# Designing a minibinder against Vibrio cholerae VC_0850

The target, UPF0125 protein VC_0850 from Vibrio cholerae serotype O1: MSSEMIHVEVVYALPHEQRVLKLVVEQSATVEEIIRTSGILQMYPEIDLTVNKVGIFSRNVKLDARVRDKDRIEIYRPLLADPKEIRRKRAEQAKAAANQS

The starting minibinder, 94 residues long: SEEEIYEKLFELLEKYAGVDVEDVEMNEITLGMMPEEVQKFVEERGLRGIITLVLDYDGRDFAAVYLINENTGEEEYALFEYDDKKDSWKILYQ

Here is the predicted structure of the unmutated complex.
Amino acid sequence: MSSEMIHVEVVYALPHEQRVLKLVVEQSATVEEIIRTSGILQMYPEIDLTVNKVGIFSRNVKLDARVRDKDRIEIYRPLLADPKEIRRKRAEQAKAAANQS
Amino acid sequence: SEEEIYEKLFELLEKYAGVDVEDVEMNEITLGMMPEEVQKFVEERGLRGIITLVLDYDGRDFAAVYLINENTGEEEYALFEYDDKKDSWKILYQ
Repeated sequence: MSSEMIHVEVVYALPHEQRVLKLVVEQSATVEEIIRTSGILQMYPEIDLTVNKVGIFSRNVKLDARVRDKDRIEIYRPLLADPKEIRRKRAEQAKAAANQS
Repeated sequence: SEEEIYEKLFELLEKYAGVDVEDVEMNEITLGMMPEEVQKFVEERGLRGIITLVLDYDGRDFAAVYLINENTGEEEYALFEYDDKKDSWKILYQ
């Protein structure tokens, strides 16, 4: 009596568009299996699951995690702004500004 | 500038969440992807989300948000942490 099917969603977190794909999967399906079954990787070939992190309702999860009925699996974009580089640039800008006025 | 905004978000994460921002991977999403309690917090105060960062640091989930006050045009910042006992996001800074 464990052949339960659940309703889940998959979304790629784009800045101006979030297309939500809905699908029905076995309760035992992992996050990765759901993503690959959804068709979203074909729609957005730039997604690389070894690089892009994933989550459920804004909480990071592992690809081998199980999901619950009505969960929304989210594929994230990594932040490109590197804290070390931003701090280096700002320190150099502050030094240059002090030297000129 | 965007660099000033990101640095402010980093400083708030360090000060109020204890996050070492140089040793964590952050992800950018839109505010509309956050659960409804976060969206309601923002909407009730007349705020609009511009940048939303999410991260997992030492098993704790945080969100750092850059906002614009629609009434005044002023910039605002907020931090949230997920409270797994309540299954909801709580405010760390506003």

The binder's first helix lies against target Leu79 and the target helix bearing Pro83, Ile86, Arg87 and Lys89. A long binder loop follows target residues 76 to 79, making backbone hydrogen bonds, while the binder's strands face target Ser58, Arg59 and Asn60.

All structures here are computed models, and every binding outcome is a prediction drawn from them. Each variant is built on and compared with the current lead, initially the starting design.

## Around target Arg77 and Leu79

Glu3Ser, Glu25Gln and Thr30Leu together come out about level in the prediction. The binder gives up salt bridges to target Lys89 and Lys53, and its Leu30 packs against target Gln18 where threonine made a hydrogen bond. New salt bridges, from binder Glu28 to target Arg77 and binder Asp61 to target Arg59, may compensate.

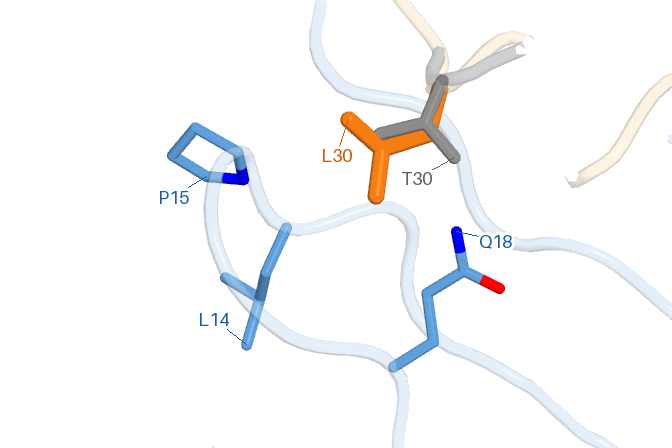
Thr30Leu is shown with target Leu14, Pro15 and Gln18, with the old side chain gray, the new one orange and target residues blue. These views use one predicted model apiece and draw its polar contacts as dashes; some don't hold up in repeat predictions, and the text doesn't count them.

Leu53Tyr, in the binder's first strand, comes out far behind in the prediction. Both side chains touch target Leu79, but the variant loses the salt bridges from binder Glu3 and Glu7 to target Lys89 and Arg87, although Glu7 gains one to target Arg90. The larger ring may displace the binder's helix.

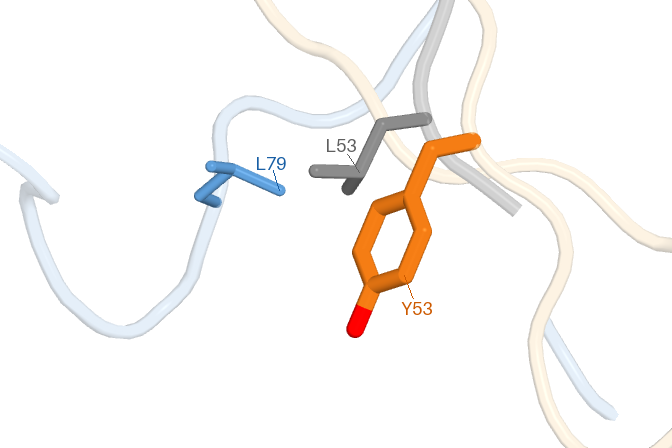
Leu53Tyr is shown beside target Leu79.

Combining Glu3Gln, Glu28Thr and Tyr82Ile puts the variant far behind in the prediction, with no reliably modeled complex. In the current lead, these positions contact target Lys89, Arg77 and Arg59, respectively. With separate regions changed at once, no single substitution can be blamed.

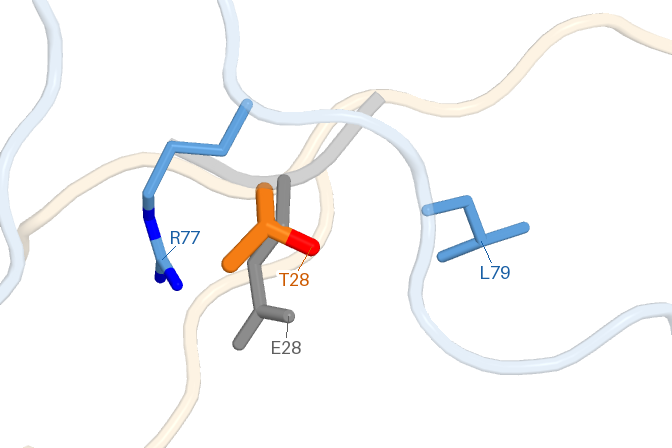
Glu28Thr is shown with target Arg77 and Leu79.

Asn27Asp, in the binder's long loop, leaves the prediction essentially unchanged. Aspartate resembles asparagine in shape, keeps the packing against target Lys53 and Tyr76, and adds a salt bridge to that lysine. A hydrogen bond lost between the backbone of binder Glu28 and target Arg77 may offset the gain.

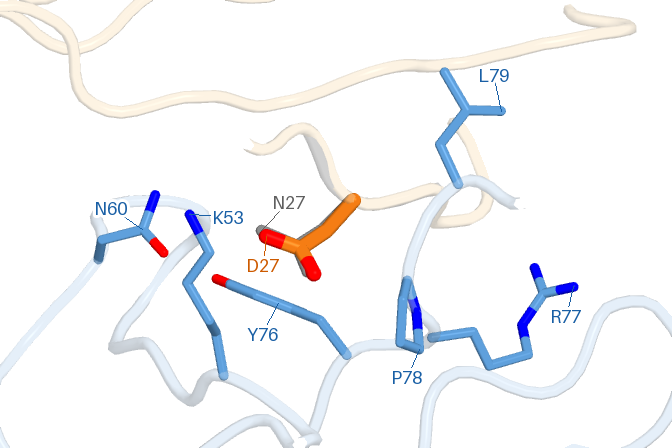
Asn27Asp is shown with target Lys53, Tyr76 and their neighbors.

With Ile29Tyr, the design comes out far behind in the prediction. The original isoleucine rests against target Ala13 and Tyr76. Tyrosine brings a ring and a polar hydroxyl to this spot, but the variant cannot be placed on the target with confidence, so its contacts offer no explanation.

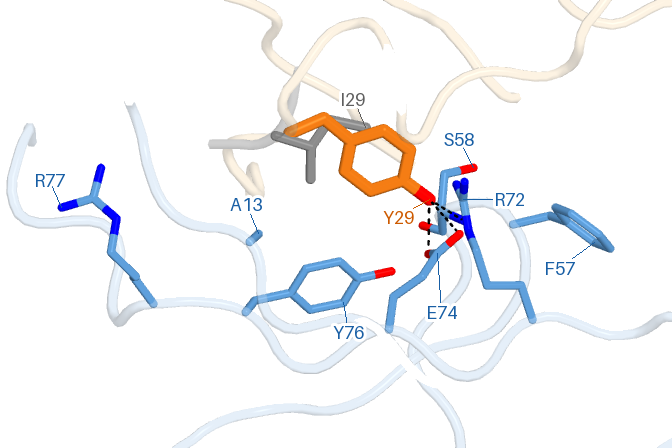
Ile29Tyr is shown among target residues including Ala13, Glu74 and Tyr76.

Gly32Glu with Leu53Ile comes out ahead in the prediction and becomes the current lead. Binder loop position 32 makes no lasting target contact before or after. Ile53 retains leucine's contact with target Leu79, while binder Met26 gains packing on target Pro83 and binder Glu28 on target Leu79. Reshaping an aliphatic side chain without enlarging it may help the loop settle, though neither substitution is tested alone.

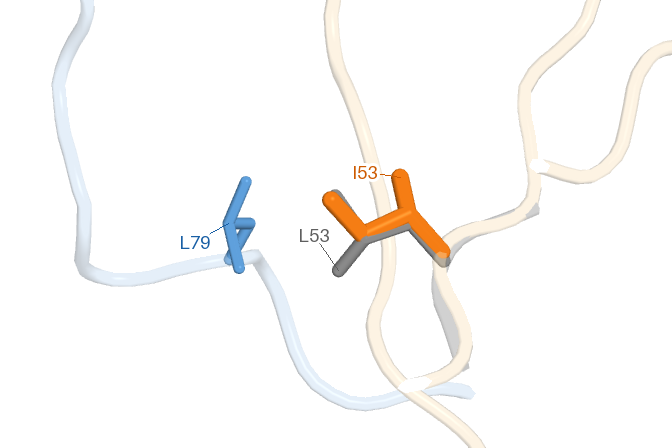
Leu53Ile is shown beside target Leu79.

## The long loop and the facing helices

The pair Val21Met and Glu28Thr falls behind in the prediction. Methionine keeps valine's contact with target Pro83. Threonine preserves the backbone hydrogen bond to target Arg77 but packs against that residue instead of Leu79, and binder Glu22 loses its salt bridge to target Arg87. Either loss could contribute.

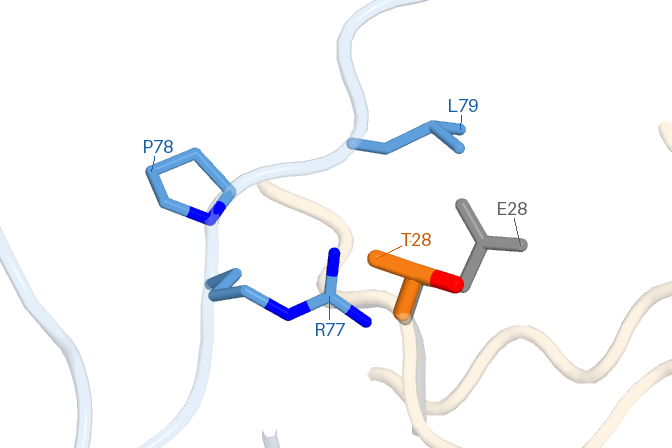
Glu28Thr is shown with target Arg77, Pro78 and Leu79.

Ile29Phe comes out about even with the current lead in the prediction. The ring keeps the contact with target Tyr76 and also reaches Ala13 and Glu74, while binder Thr30 and Met33 lose some contacts. Since phenylalanine is tolerated, tyrosine's earlier problem may be its hydroxyl, though the two were tried on different leads.

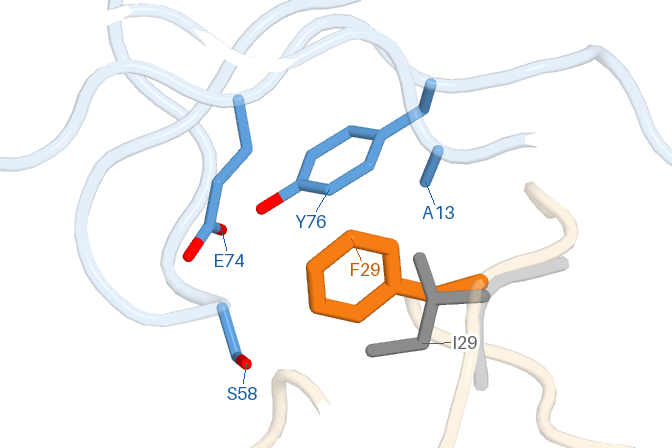
Ile29Phe is shown with target Ala13, Ser58, Glu74 and Tyr76.

A variant carrying Glu7Tyr, Glu22Tyr and Asp61Gly comes out behind in the prediction. The tyrosines pack along the target helix, and one hydrogen bonds to target Arg87, but both replace salt bridges to that arginine. Glycine, in the binder's second strand, loses the hydrogen bond to target Asn60 and only grazes Arg59. Added packing apparently does not repay the lost acidic contacts.

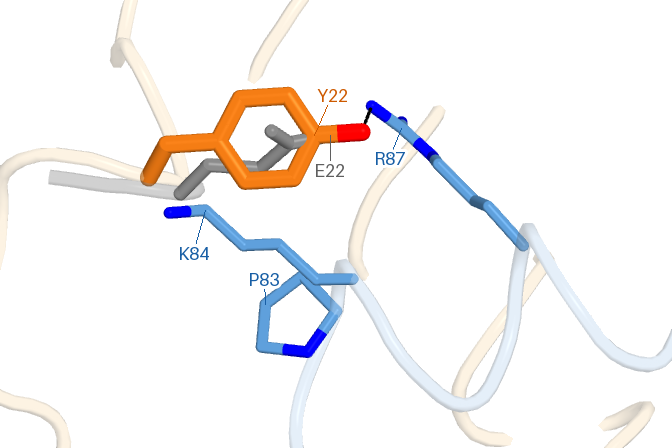
Glu22Tyr is shown with target Pro83, Lys84 and Arg87.

Glu25Asp with Glu28Met makes little difference to the prediction. The shorter acid still pairs with target Lys53. Methionine keeps the backbone bond to target Arg77 and lies against both Arg77 and Leu79, suggesting that binder position 28 needs no charge.

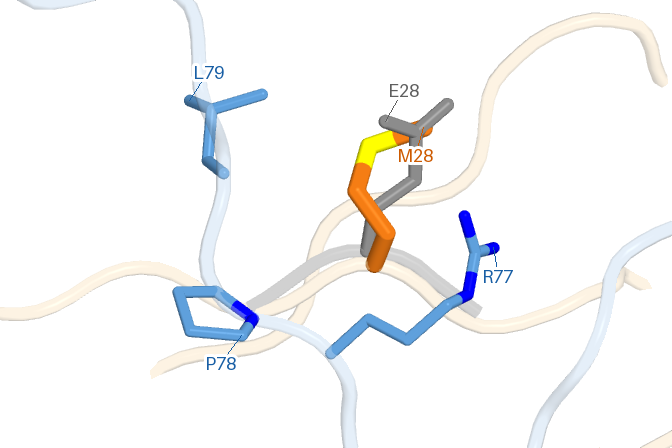
Glu28Met is shown with target Arg77, Pro78 and Leu79.

The prediction puts Asn27Ile far behind. Isoleucine still touches target Lys53 and Tyr76, but neighboring binder Glu28 loses its backbone bond to target Arg77, and packing on target Ser58 and Asn60 thins. A nonpolar side chain branched close to the backbone may distort a loop that accommodates asparagine or aspartate.

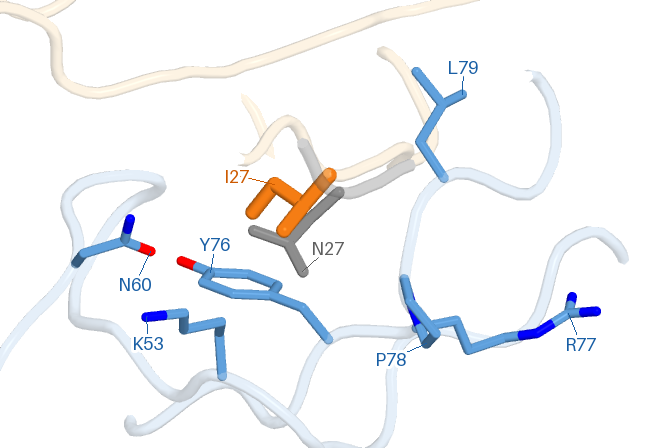
Asn27Ile is shown among target residues including Lys53, Tyr76 and Arg77.

Glu28Pro comes out ahead in the prediction and joins the current lead. Proline has no amide hydrogen, and this position's backbone bond to target Arg77 disappears, as does the salt bridge from binder Glu25 to target Lys53. In exchange, the ring packs against target Arg77 and Leu79, and binder Asn27 now hydrogen bonds to the Arg77 backbone. Proline's rigidity plausibly holds the loop in a suitable shape.

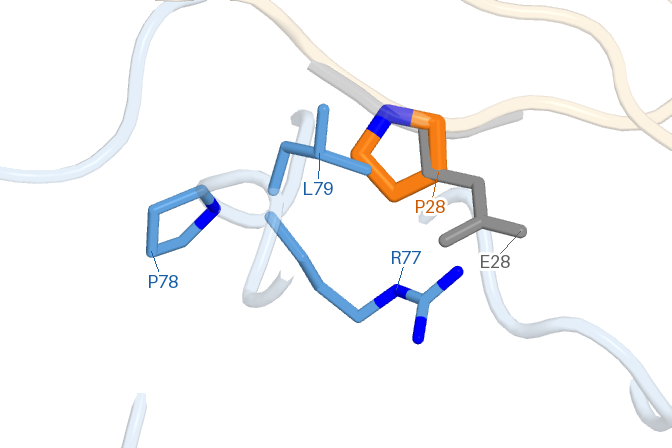
Glu28Pro is shown with target Arg77, Pro78 and Leu79.

## The strands and the interface rim

Together, Asn27Val, Leu55Thr and Asp84Gln come out far behind in the prediction. Valine cannot make asparagine's hydrogen bond to target Arg77, and binder Met26 loses both its backbone bond and its packing with target Leu79. Binder position 55 only brushes target Asn60 either way, while Gln84 gives up the salt bridge to target Arg59. The result echoes Asn27Ile, although valine's share is not isolated.

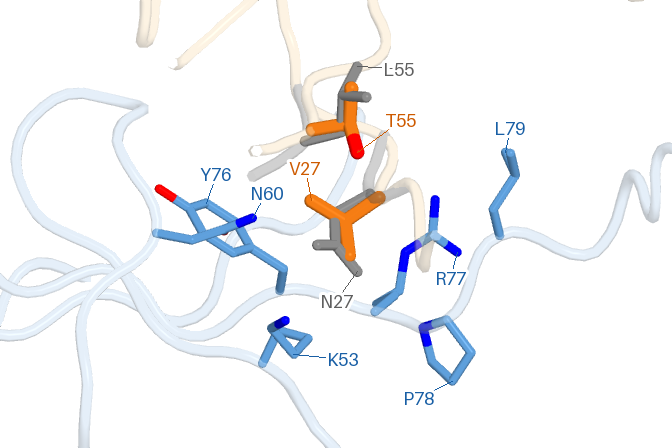
Asn27Val and Leu55Thr are shown with target Lys53, Asn60 and residues 76 to 79.

Asp87Glu, in the binder's fourth strand, comes out roughly level in the prediction and is not kept. The longer side chain turns a marginal contact with target Arg68 into a salt bridge, perhaps worth little because water competes for both charges.

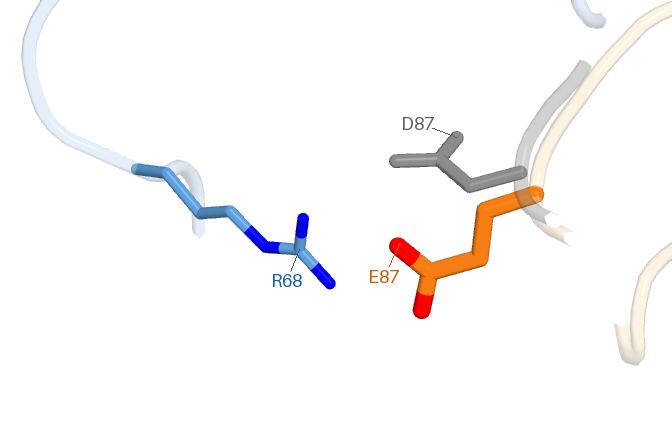
Asp87Glu is shown beside target Arg68.

Met33Tyr, Asp61Trp and Trp89Gln leave the design far behind in the prediction, without a dependable binding geometry. In the current lead, the methionine lies against target Ala13 and Glu74, the aspartate engages target Arg59 and Asn60, and the tryptophan covers target Ser58. Crowding or lost contacts could be responsible, but the effects cannot be separated.

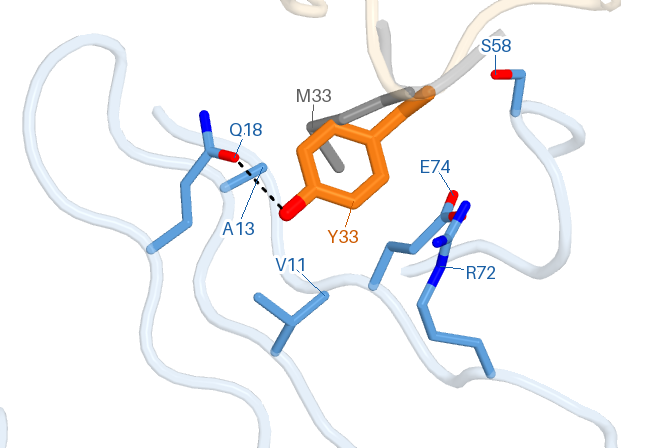
Met33Tyr is shown among target residues including Ala13, Ser58, Arg72 and Glu74.

With Glu3Asp, Asp56Glu and Asp87Glu, the variant comes out ahead in the prediction and becomes the current lead. Each substitution changes reach while preserving charge. Binder Asp3 keeps the salt bridge to target Lys89, Glu56 still meets target Asn60, and Glu87 pairs with target Arg68. Since Asp87Glu alone is neutral, the gain probably requires at least one of the others, though their contacts do not reveal why.

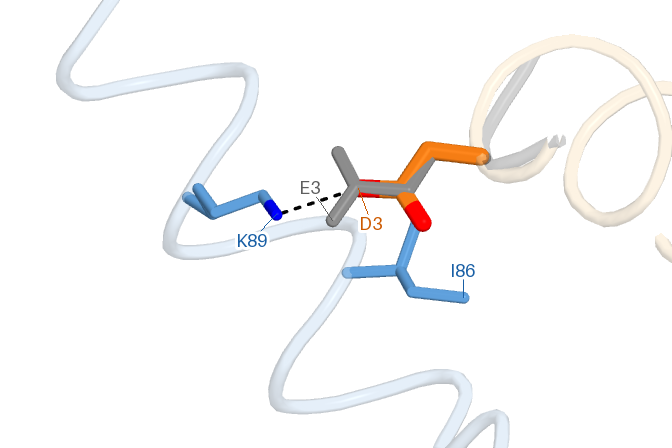
Glu3Asp is shown with target Ile86 and Lys89.

## The whole interface

The best design carries Glu3Asp, Glu28Pro, Gly32Glu, Leu53Ile, Asp56Glu and Asp87Glu. It comes out far ahead of the start in the prediction, with a confidently modeled interface.

Its sequence: SEDEIYEKLFELLEKYAGVDVEDVEMNPITLEMMPEEVQKFVEERGLRGIITIVLEYDGRDFAAVYLINENTGEEEYALFEYDDKKESWKILYQ

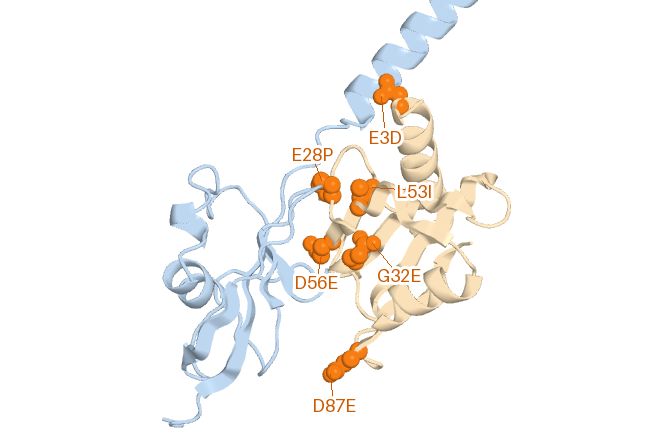
The final complex is shown with the target pale blue, the binder pale orange and side chains that differ from the start as orange spheres.

The predictions favor a binder that surrounds target Leu79 with hydrophobic side chains, here Tyr6, Phe10, Met26, Pro28 and Ile53. In the binder's loop they favor a small polar residue at 27, proline at 28, and isoleucine or phenylalanine at 29. Binder Met33, Tyr82 and Trp89 supply further packing, although none is tested alone.

Around this core, the favored design sets acids against the target's basic residues: binder positions 7, 14 and 22 face Arg87, 61 and 84 face Arg59, and 3 faces Lys89. An extra salt bridge does not by itself ensure better predicted binding. The predictions argue against tyrosine at binder positions 29 and 53, branched hydrophobic residues at 27 and, less certainly, threonine at 28 or removing the acids at 7, 22 and 61 together.